# Minibinder design against a PBP-family phospholipid-binding protein

The target is a phospholipid-binding protein of the PBP family, from Bifidobacteriaceae.

Target sequence: MKISADFTTIPEDFTGAAAAENKLEGTPIVSYPFYIDEMQPEVRYLHWQLTDPDSIPVCGFEWIHWSATNVPVDALMFDFNDSHALQIPTDFSRAMPAMIPEAAQGRTSAASKFVGSTNPAVTMRYNGPTPPDQPHGYVLHVWGTATPLPQMNQGFWLNELYHKIRAHEGPIDEAEITLMANPAE

Starting binder sequence: DRERSREAHEAFYELMRRVATGEGTSPEEIREAFDEFIADHSGDSDDPEVQRRIKKMRRIMEKVVERREQ

A model of the two together, with the target as the first chain:
Amino acid sequence: MKISADFTTIPEDFTGAAAAENKLEGTPIVSYPFYIDEMQPEVRYLHWQLTDPDSIPVCGFEWIHWSATNVPVDALMFDFNDSHALQIPTDFSRAMPAMIPEAAQGRTSAASKFVGSTNPAVTMRYNGPTPPDQPHGYVLHVWGTATPLPQMNQGFWLNELYHKIRAHEGPIDEAEITLMANPAE
Amino acid sequence: DRERSREAHEAFYELMRRVATGEGTSPEEIREAFDEFIADHSGDSDDPEVQRRIKKMRRIMEKVVERREQ
């Protein structure tokens, strides 16, 4: 598996620098596009997390910005110029609940006691990068499986995804990419 | 080209998001909106790769319609 994007720094539209109409409760909610290529042939379902490990010095843990599970490969379109590259389009996080109800999105750290959001349109969607002081690296990790992970509900916590991945019987295809985001000024 | 493909995919997902939210449209109106979308974004329709993508987009659209009819 290989992950790519058309950028190495996440464009401002997907970050704390986004226009107010692309934010909810001050949180950027429009997800950035990316590509998945070179999947093992048995992969039929995709799962991913977007985390900020550079938040550890700030708050003591990685910040959870997005997670998804049981996204069927058959629900995604291939890129025209590369028939093997799957495209995850702009704003896919908000499209998923209506288009792909069999997939689930997990809770972000906005649902934690440190933020206390109760709005599912924030807590169960992409939360864009908002690094407070310096550029952070945001790690997108993708797993591919032949069968769906069992008993994954909307609003799962990321530890549930880890448990299901570790318990999965069969090949797991995986990759990650780190994309930078700048502080909003 | 890649930029045109990305724009077409984003327009398709936006159409499907509007459809899936139940914004007062019938299955027939959804199919008409999809056919119009295809006409607007598949101008070089004889390319086998374009035709394969249209077929997949139509399959996704029909699944969304089926869920609404249930």
């Amino acid at each position: 598996m290989k992950i790519s994007a058309d950028f190495t720094t996440i464009p401002e539209d997907f970050t704390g620098a986004a226009a107010a109409e692309n934010k909810l409760e001050g949180t950027p909610i429009v997800s950035y596009p990316f590509y998945i290529d070179e999947m093992q042939p048995e992969v039929r379902y995709l799962h991913w997390q977007l985390t900020d490990p550079d938040s550890i010095p700030v708050c003591g843990f990685e910040w959870i910005h997005w997670s998804a599970t049981n996204v069927p490969v058959d629900a995604l379109m291939f890129d025209f110029n590369d028939s093997h590259a799957l495209q995850i389009p702009t704003d896919f996080s908000r499209a998923m609940p209506a288009m792909i109800p069999e997939a689930a999105q997990g809770r972000t750290s906005a649902a934690s006691k440190f933020v206390g959001s109760t709005n599912p349109a924030v807590t169960m969607r992409y939360n864009g990068p908002t690094p407070p002081d310096q550029p952070h690296g945001y790690v997108l990790h993708v797993w591919g499986t032949a069968t769906p992970l069992p008993q994954m509900n909307q609003g799962f916590w990321l530890n549930e995804l880890y448990h299901k991945i570790r318990a999965h019987e069969g090949p797991i295809d995986e990759a990650e990419i780190t994309l930078m985001a700048n502080p909003a000024e | 080209d890649r930029e045109r493909s990305r724009e077409a995919h984003e327009a398709f997902y936006e159409l499907m998001r509007r459809v899936a939210t139940g914004e007062g449209t019938s299955p027939e109106e959804i199919r008409e909106a999809f056919d119009e979308f295809i006409a607007d974004h598949s101008g070089d329709s004889d390319d086998p790769e374009v035709q394969r993508r249209i077929k997949k987009m139509r399959r996704i659209m029909e699944k969304v319609v089926e869920r609404r009819e249930q």

All structures and effects described here are computed predictions, not experimental measurements.

## Step 1: Arg6Met + Arg52Lys

The Arg6Met + Arg52Lys variant is predicted to bind more weakly than the starting design, which remains the current lead. On the binder's helix 1, Arg6 forms a salt bridge with target Asp6 and a hydrogen bond to target Tyr35, and methionine cannot replace these polar interactions. Binder Arg52, on helix 3, has no stable contact, so Arg6Met is the likelier cause. The variant cannot be placed reliably on the target.

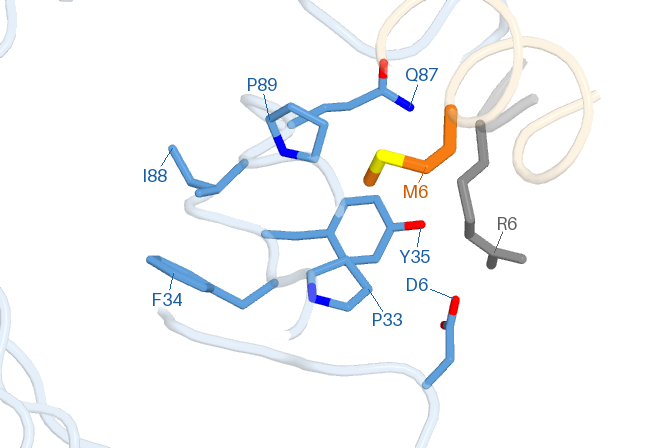
Arg6Met near target Asp6 and Tyr35, with the old side chain gray, the new one orange and target residues blue. Dashes in these pictures mark polar contacts in a single prediction; some don't hold up in repeat predictions, and the text doesn't count them.

## Step 2: Arg6Gln + Arg17Tyr

Adding Arg6Gln + Arg17Tyr should weaken binding, so neither is kept. Glutamine can donate hydrogen bonds but has no charge to offer target Asp6, while tyrosine replaces a helix 1 arginine resting on target Ala95. The binding mode is again uncertain. Both variants so far remove the positive charge at binder position 6, suggesting that it matters.

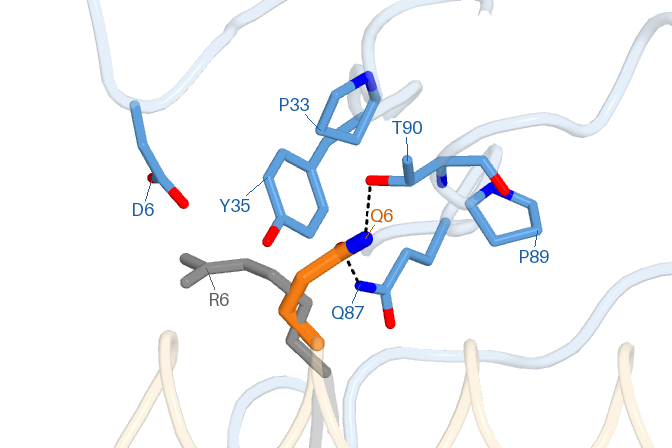
Arg6Gln near target Asp6, Tyr35 and Gln87.

## Step 3: Ser5Ala + Arg17Tyr + Met57Gln

Ser5Ala + Arg17Tyr + Met57Gln helps predicted binding and becomes the current lead. On helix 3, binder Met57 simply lay against target Met77. In a shifted pose, glutamine hydrogen-bonds to the backbone of target Asp74 and Met77 and touches Ala75 and Phe80, plausibly because an amide suits exposed backbone.

Binder Ala5 gives up serine's hydrogen bond to the target Phe80 backbone and meets Phe78 instead, while binder Tyr17 covers target Arg94 as well as Ala95. No single mutation can take the credit, but tyrosine's presence here points further toward Arg6Gln as the problem in step 2.

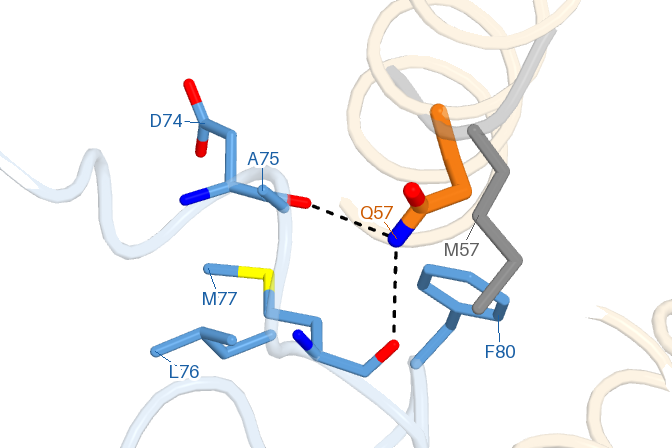
Met57Gln near target Asp74, Ala75, Met77 and Phe80, with the old binder laid onto the new pose.

## Step 4: Val50Asn + Gln57His

With Val50Asn + Gln57His, the binder is expected to grip far more loosely than the current lead. Binder Val50, on helix 3, sits against target Phe80 and Asn81, and asparagine makes that contact more polar. A rigid histidine may also miss the backbone groups that binder Gln57 reaches. No dependable complex emerges, and both mutations are dropped.

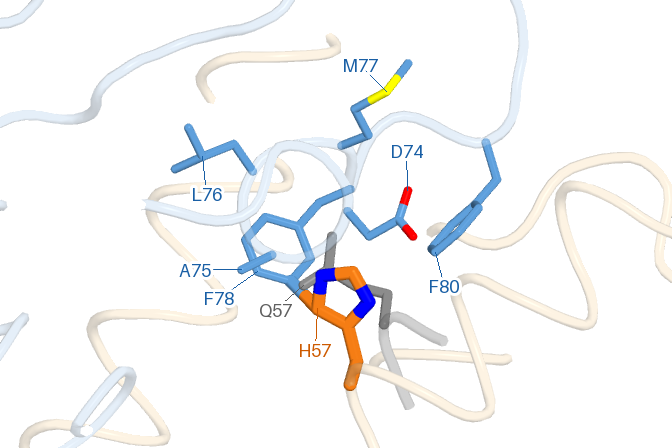
Gln57His near target Asp74, Met77 and Phe80.

## Step 5: Val50Leu + Arg67Phe

For Val50Leu + Arg67Phe, predicted binding is much lower, and the current lead stands. Leucine keeps binder position 50 hydrophobic but changes its size and shape. Late in helix 3, binder Arg67 touches target Pro101 and hydrogen-bonds to the backbone of Ala98 and Met99, which a phenyl ring cannot do. With the pose unresolved, either change could be responsible.

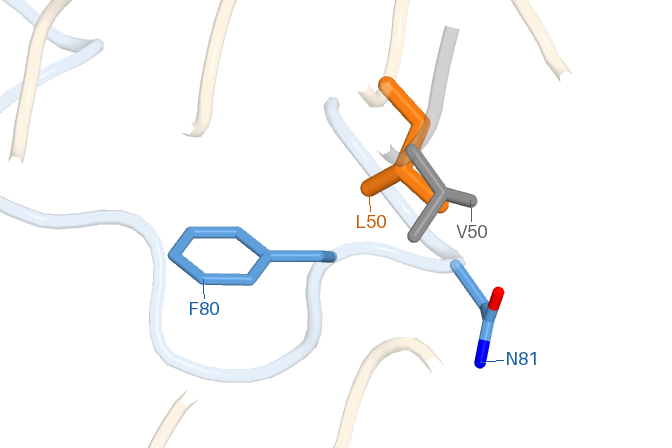
Val50Leu beside target Phe80 and Asn81.

## Step 6: His9Asn + Tyr17Asp + Glu49Asn

The His9Asn + Tyr17Asp + Glu49Asn variant is predicted to gain affinity and becomes the current lead. On helix 1, binder His9 touched target Leu76, Phe78, Gln87 and Pro89. The smaller asparagine preserves its hydrogen bond to Gln87, adds one to the Phe78 backbone and rests on Met77. Binder Asp17 retains only the target Ala95 contact, while Asn49, on helix 3, reaches target Asn81 where glutamate had no lasting partner.

The pose shifts too: binder Arg6 gains a salt bridge to target Asp79, and binder Glu10 a hydrogen bond to target Gln87, although binder Arg2 loses its pairing with target Asp37. The gain may reflect a better overall polar fit.

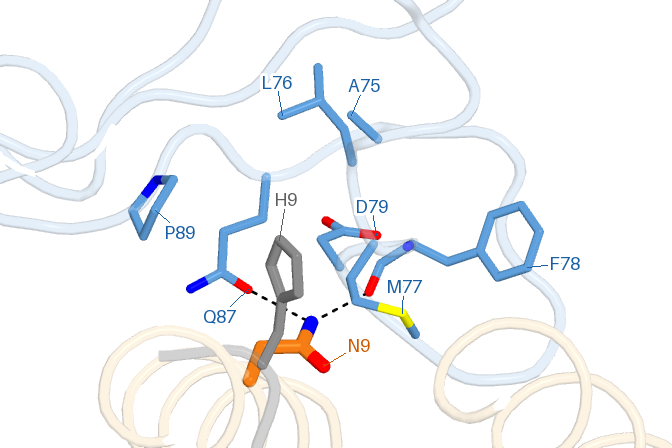
His9Asn among target Met77, Phe78 and Gln87.

## Step 7: Phe12Leu + Ala20Asn

The Phe12Leu + Ala20Asn variant is predicted to be a much weaker binder and is discarded. Both sites are nonpolar contacts on helix 1, with Phe12 against target Met77 and Ala20 against target Ala98 and Met99. Leucine offers less surface, and asparagine may crowd a snug hydrophobic spot, though the variant has no trustworthy pose to check.

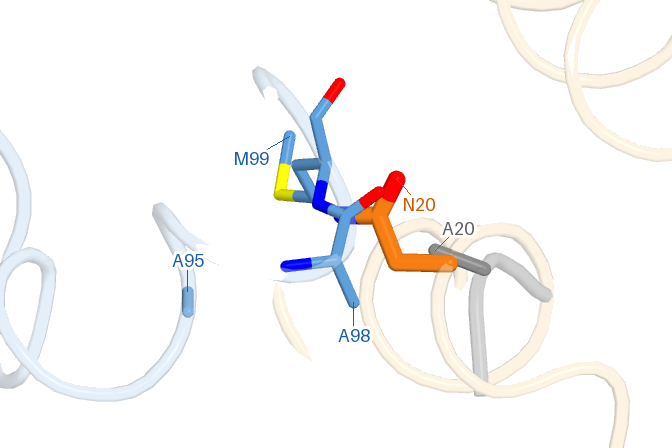
Ala20Asn near target Ala98 and Met99, with the variant laid onto the earlier pose.

## Step 8: Asn9Gln + Glu10Pro + Lys56His

Adding Asn9Gln + Glu10Pro + Lys56His should make binding far weaker, so the current lead stays. Glutamine lengthens the side chain linking target Phe78 and Gln87. Proline removes the hydrogen bonds from binder Glu10 to target Gln87 and Thr90 and probably distorts helix 1. On helix 3, histidine lacks the reach of Lys56, which runs along target Asp74, Met77 and Phe78 and bonds to the Leu76 backbone. The docking becomes uncertain.

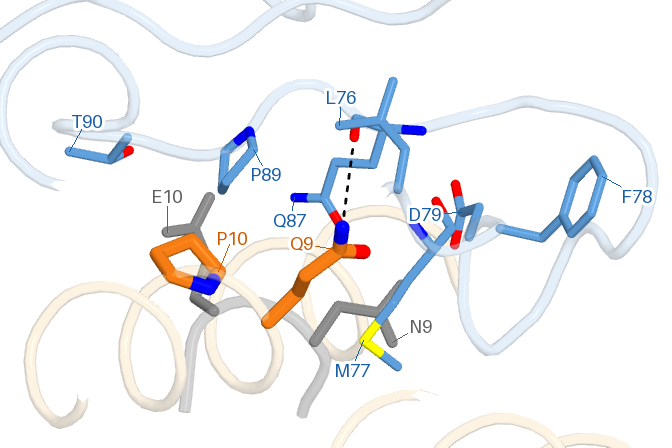
Asn9Gln + Glu10Pro near target Phe78, Gln87 and Thr90.

## Step 9: Glu10Gln + Met16Gln + Gln57Glu

Glu10Gln + Met16Gln + Gln57Glu badly hurts predicted binding and is not retained. Binder Glu10 loses its charge beside target Gln87 and Thr90, and binder Met16 turns polar against target Met99. Binder Gln57, which now only touches target Met77, becomes an acid facing an already acidic loop. Any of these could explain the lack of a settled pose.

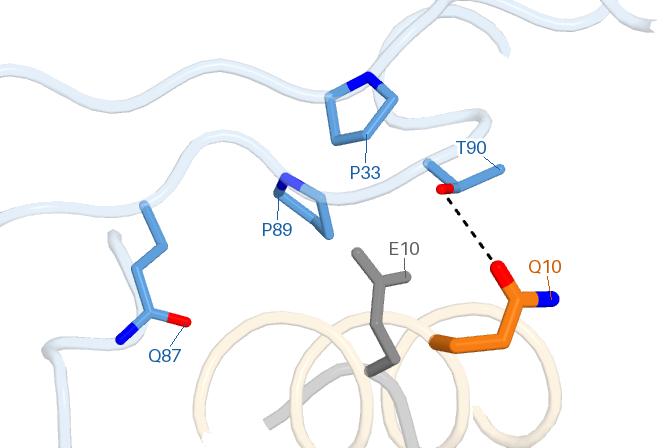
Glu10Gln near target Gln87, Pro89 and Thr90.

## Step 10: Asp17Glu + Asn49Ala + Arg67Glu

With Asp17Glu + Asn49Ala + Arg67Glu, the modelled grip is much looser, and all are rejected. In the current lead, binder Arg67 bonds to the target Met99 backbone and forms a salt bridge with Glu102, so reversing its charge probably brings repulsion. The other mutations lengthen the acid beside target Ala95 and trim the side chain touching target Asn81. No reliable structure separates these effects.

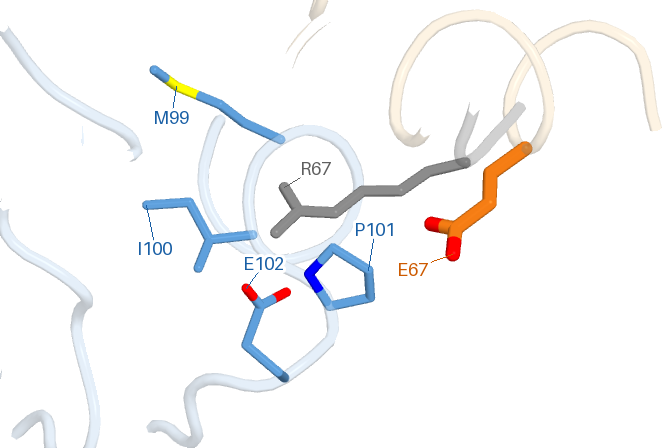
Arg67Glu near target Met99, Pro101 and Glu102.

## Step 11: Tyr13Ala + Asp17Tyr + Asn49Asp

For Tyr13Ala + Asp17Tyr + Asn49Asp, computed binding is far lower, leaving the current lead in place. Binder Tyr13, in the middle of helix 1, contacts target Leu76, Met77, Pro89 and Met99 and hydrogen-bonds to the backbone of Met77 and Gln87. Alanine can do little of this. The variant's placement is unclear, but an earlier lead accommodated Tyr17, making the lost Tyr13 ring or the new acid beside target Asn81 more suspect.

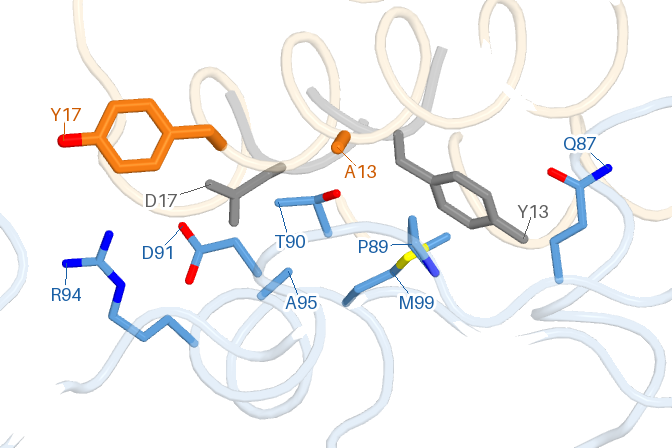
Tyr13Ala + Asp17Tyr near target Gln87, Pro89, Ala95 and Met99.

## Step 12: Asp17Glu + Asn49Gly

The Asp17Glu + Asn49Gly variant is expected to lose a great deal of affinity and is set aside. Binder Glu17 still touches target Ala95, but its extra length brings it near the like charge of Asp91. Binder Gly49 loses target Asn81 and only grazes Phe80. The salt bridge from binder Arg6 to target Asp79 also disappears. Repulsion and lost packing may both contribute, here and in step 10.

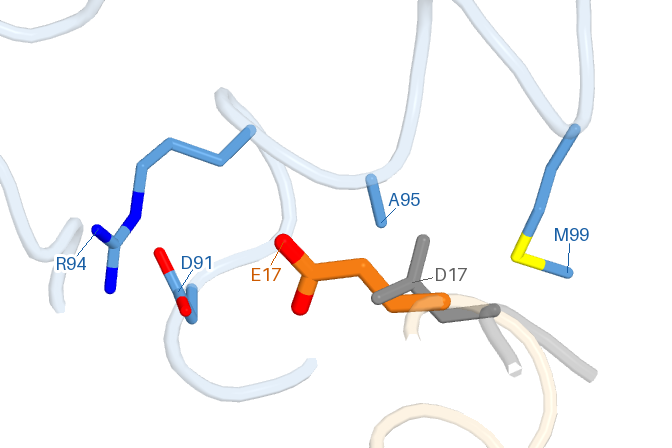
Asp17Glu near target Asp91 and Ala95.

## Step 13: Arg2Met + Ile60Asp + Arg67Asp

The Arg2Met + Ile60Asp + Arg67Asp variant is predicted to bind far more weakly than the current lead, which is retained. Methionine removes the salt bridge from binder Arg2 to target Asp79. On helix 3, aspartates replace both the hydrophobic contact of Ile60 with target Ala75 and Met77 and the positive charge facing target Glu102. These look like poor chemical matches, although no credible pose shows which matters most.

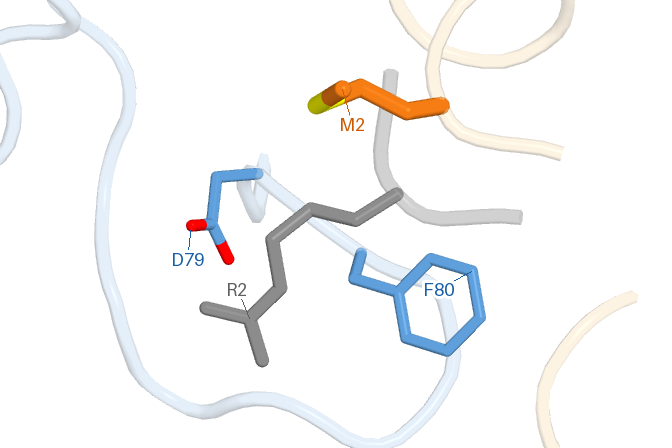
Arg2Met near target Asp79 and Phe80, with the variant laid onto the earlier pose.

## Step 14: Ala5Lys + Phe12Glu

Adding Ala5Lys + Phe12Glu should weaken binding sharply, so neither is carried forward. Binder Ala5 rests on target Phe80, and binder Phe12 on target Met77. Charged groups are costly to bury against such nonpolar partners, which may be why no clear binding mode appears.

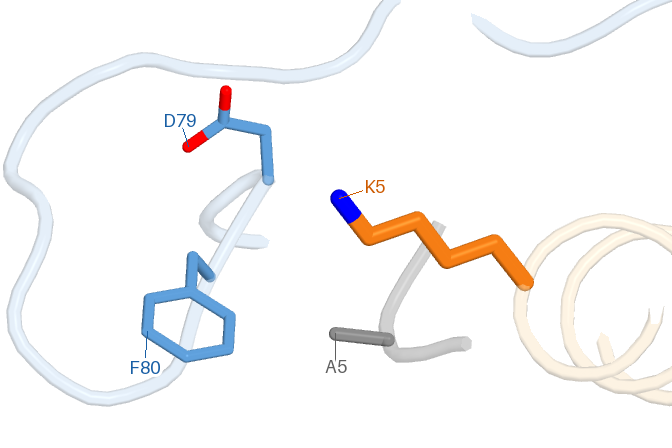
Ala5Lys near target Asp79 and Phe80, with the variant laid onto the earlier pose.

## Step 15: Arg52Lys + Lys56Pro + Ile60Thr

Arg52Lys + Lys56Pro + Ile60Thr greatly hurts predicted binding and is dropped. Binder Arg52 only brushes target Asn81 and Asp82, so the other changes seem more important. Proline removes lysine's bond to the target Leu76 backbone and may kink helix 3, while threonine offers less hydrophobic surface to target Ala75 and Met77. The arrangement of the complex is uncertain.

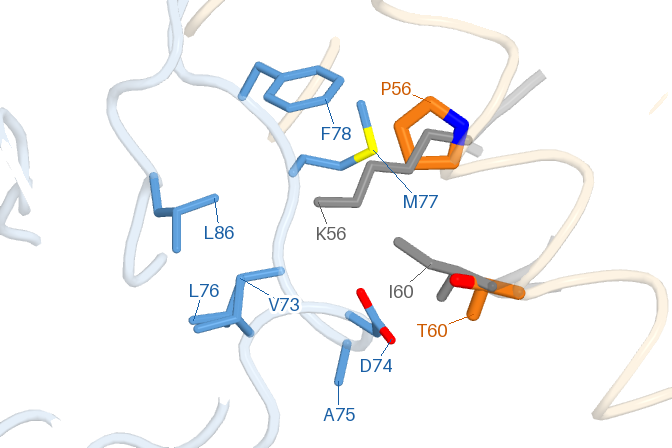
Lys56Pro + Ile60Thr near target Ala75, Leu76 and Met77, with the variant laid onto the earlier pose.

## Step 16: Arg2Lys + Glu3Gln

With Arg2Lys + Glu3Gln, the binder is expected to grip more tightly, and this becomes the current lead. At the start of helix 1, Lys2 stays against target Phe80 but lacks arginine's salt bridge to Asp79. Neither glutamate nor glutamine at binder position 3 holds a target contact. The contacts do not explain the gain, though removing a negative charge near an acidic surface might help.

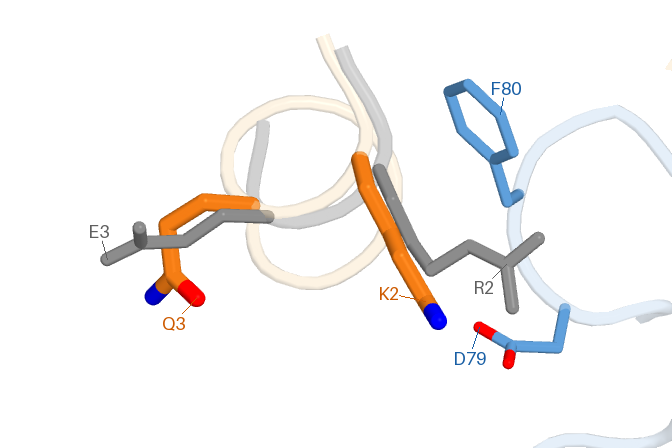
Arg2Lys + Glu3Gln near target Asp79 and Phe80.

## Step 17: Glu10Asp + Arg18Ala + Arg59Glu

For Glu10Asp + Arg18Ala + Arg59Glu, predicted binding is much lower, and the current lead is unchanged. Binder Asp10 loses glutamate's hydrogen bonds to target Gln87 and Thr90, making only glancing contact with Gln87. The pose shifts, pulling binder Lys2 and Ala5 off target Phe80 and separating binder Arg6 from target Asp79. Binder positions 18 and 59 have no stable contacts before or after, so the shortened acid is the likeliest cause, though their lost positive charge could contribute.

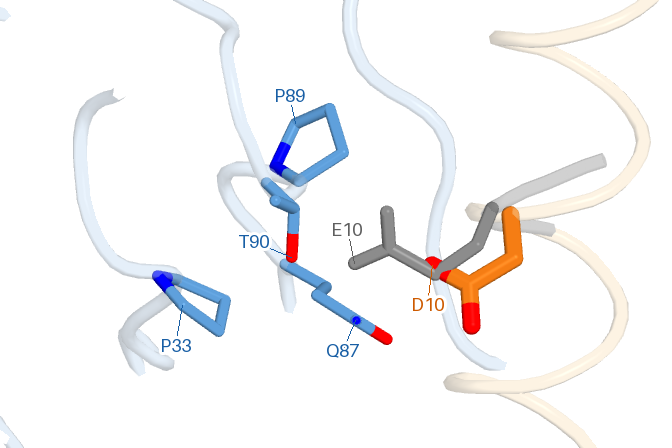
Glu10Asp near target Gln87, Pro89 and Thr90.

## The final design

The best design comes from step 16 and is predicted to bind far better than the start, with a confidently modelled interface. It carries Arg2Lys + Glu3Gln + Ser5Ala + His9Asn + Arg17Asp + Glu49Asn + Met57Gln.

Final binder sequence: DKQRAREANEAFYELMDRVATGEGTSPEEIREAFDEFIADHSGDSDDPNVQRRIKKQRRIMEKVVERREQ

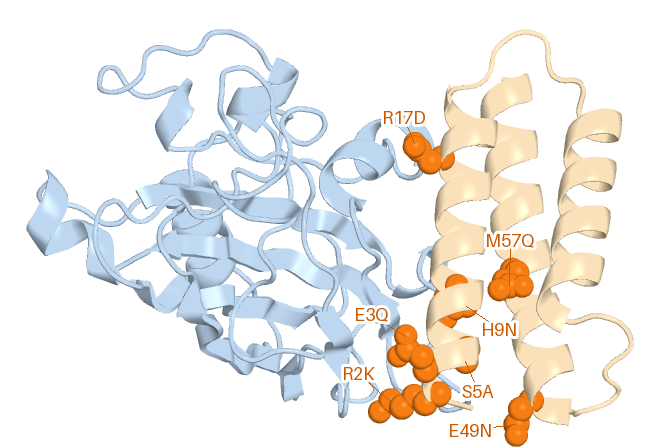
The final complex, with the target pale blue, the binder pale orange and side chains that differ from the start as orange spheres.

## What this target wants from a binder

Because the mutations came in groups, preferences at single positions are inferences. On binder helix 1, the predictions favor a polar cluster: Arg6 pairing with target Asp6 and Asp79, Asn9 bonding to target Gln87 and the Phe78 backbone, and a full-length Glu10 reaching target Gln87 and Thr90. Alongside it they favor aromatic Phe12 and Tyr13 over target Met77, hydrophobic Met16 against target Met99, and small Ala5 and Ala20 against target Phe80 and Ala98, respectively.

On binder helix 3, they favor neutral amides at positions 49 and 57, with long Lys56 and hydrophobic Ile60 along the target stretch from Asp74 to Phe78. Arg67 supplies a hydrogen bond donor for the target Met99 backbone.

The predictions disfavor prolines within these helices, polar or charged replacements at the nonpolar contacts, loss of binder Arg6, and acids that reach toward target Asp91 or Glu102.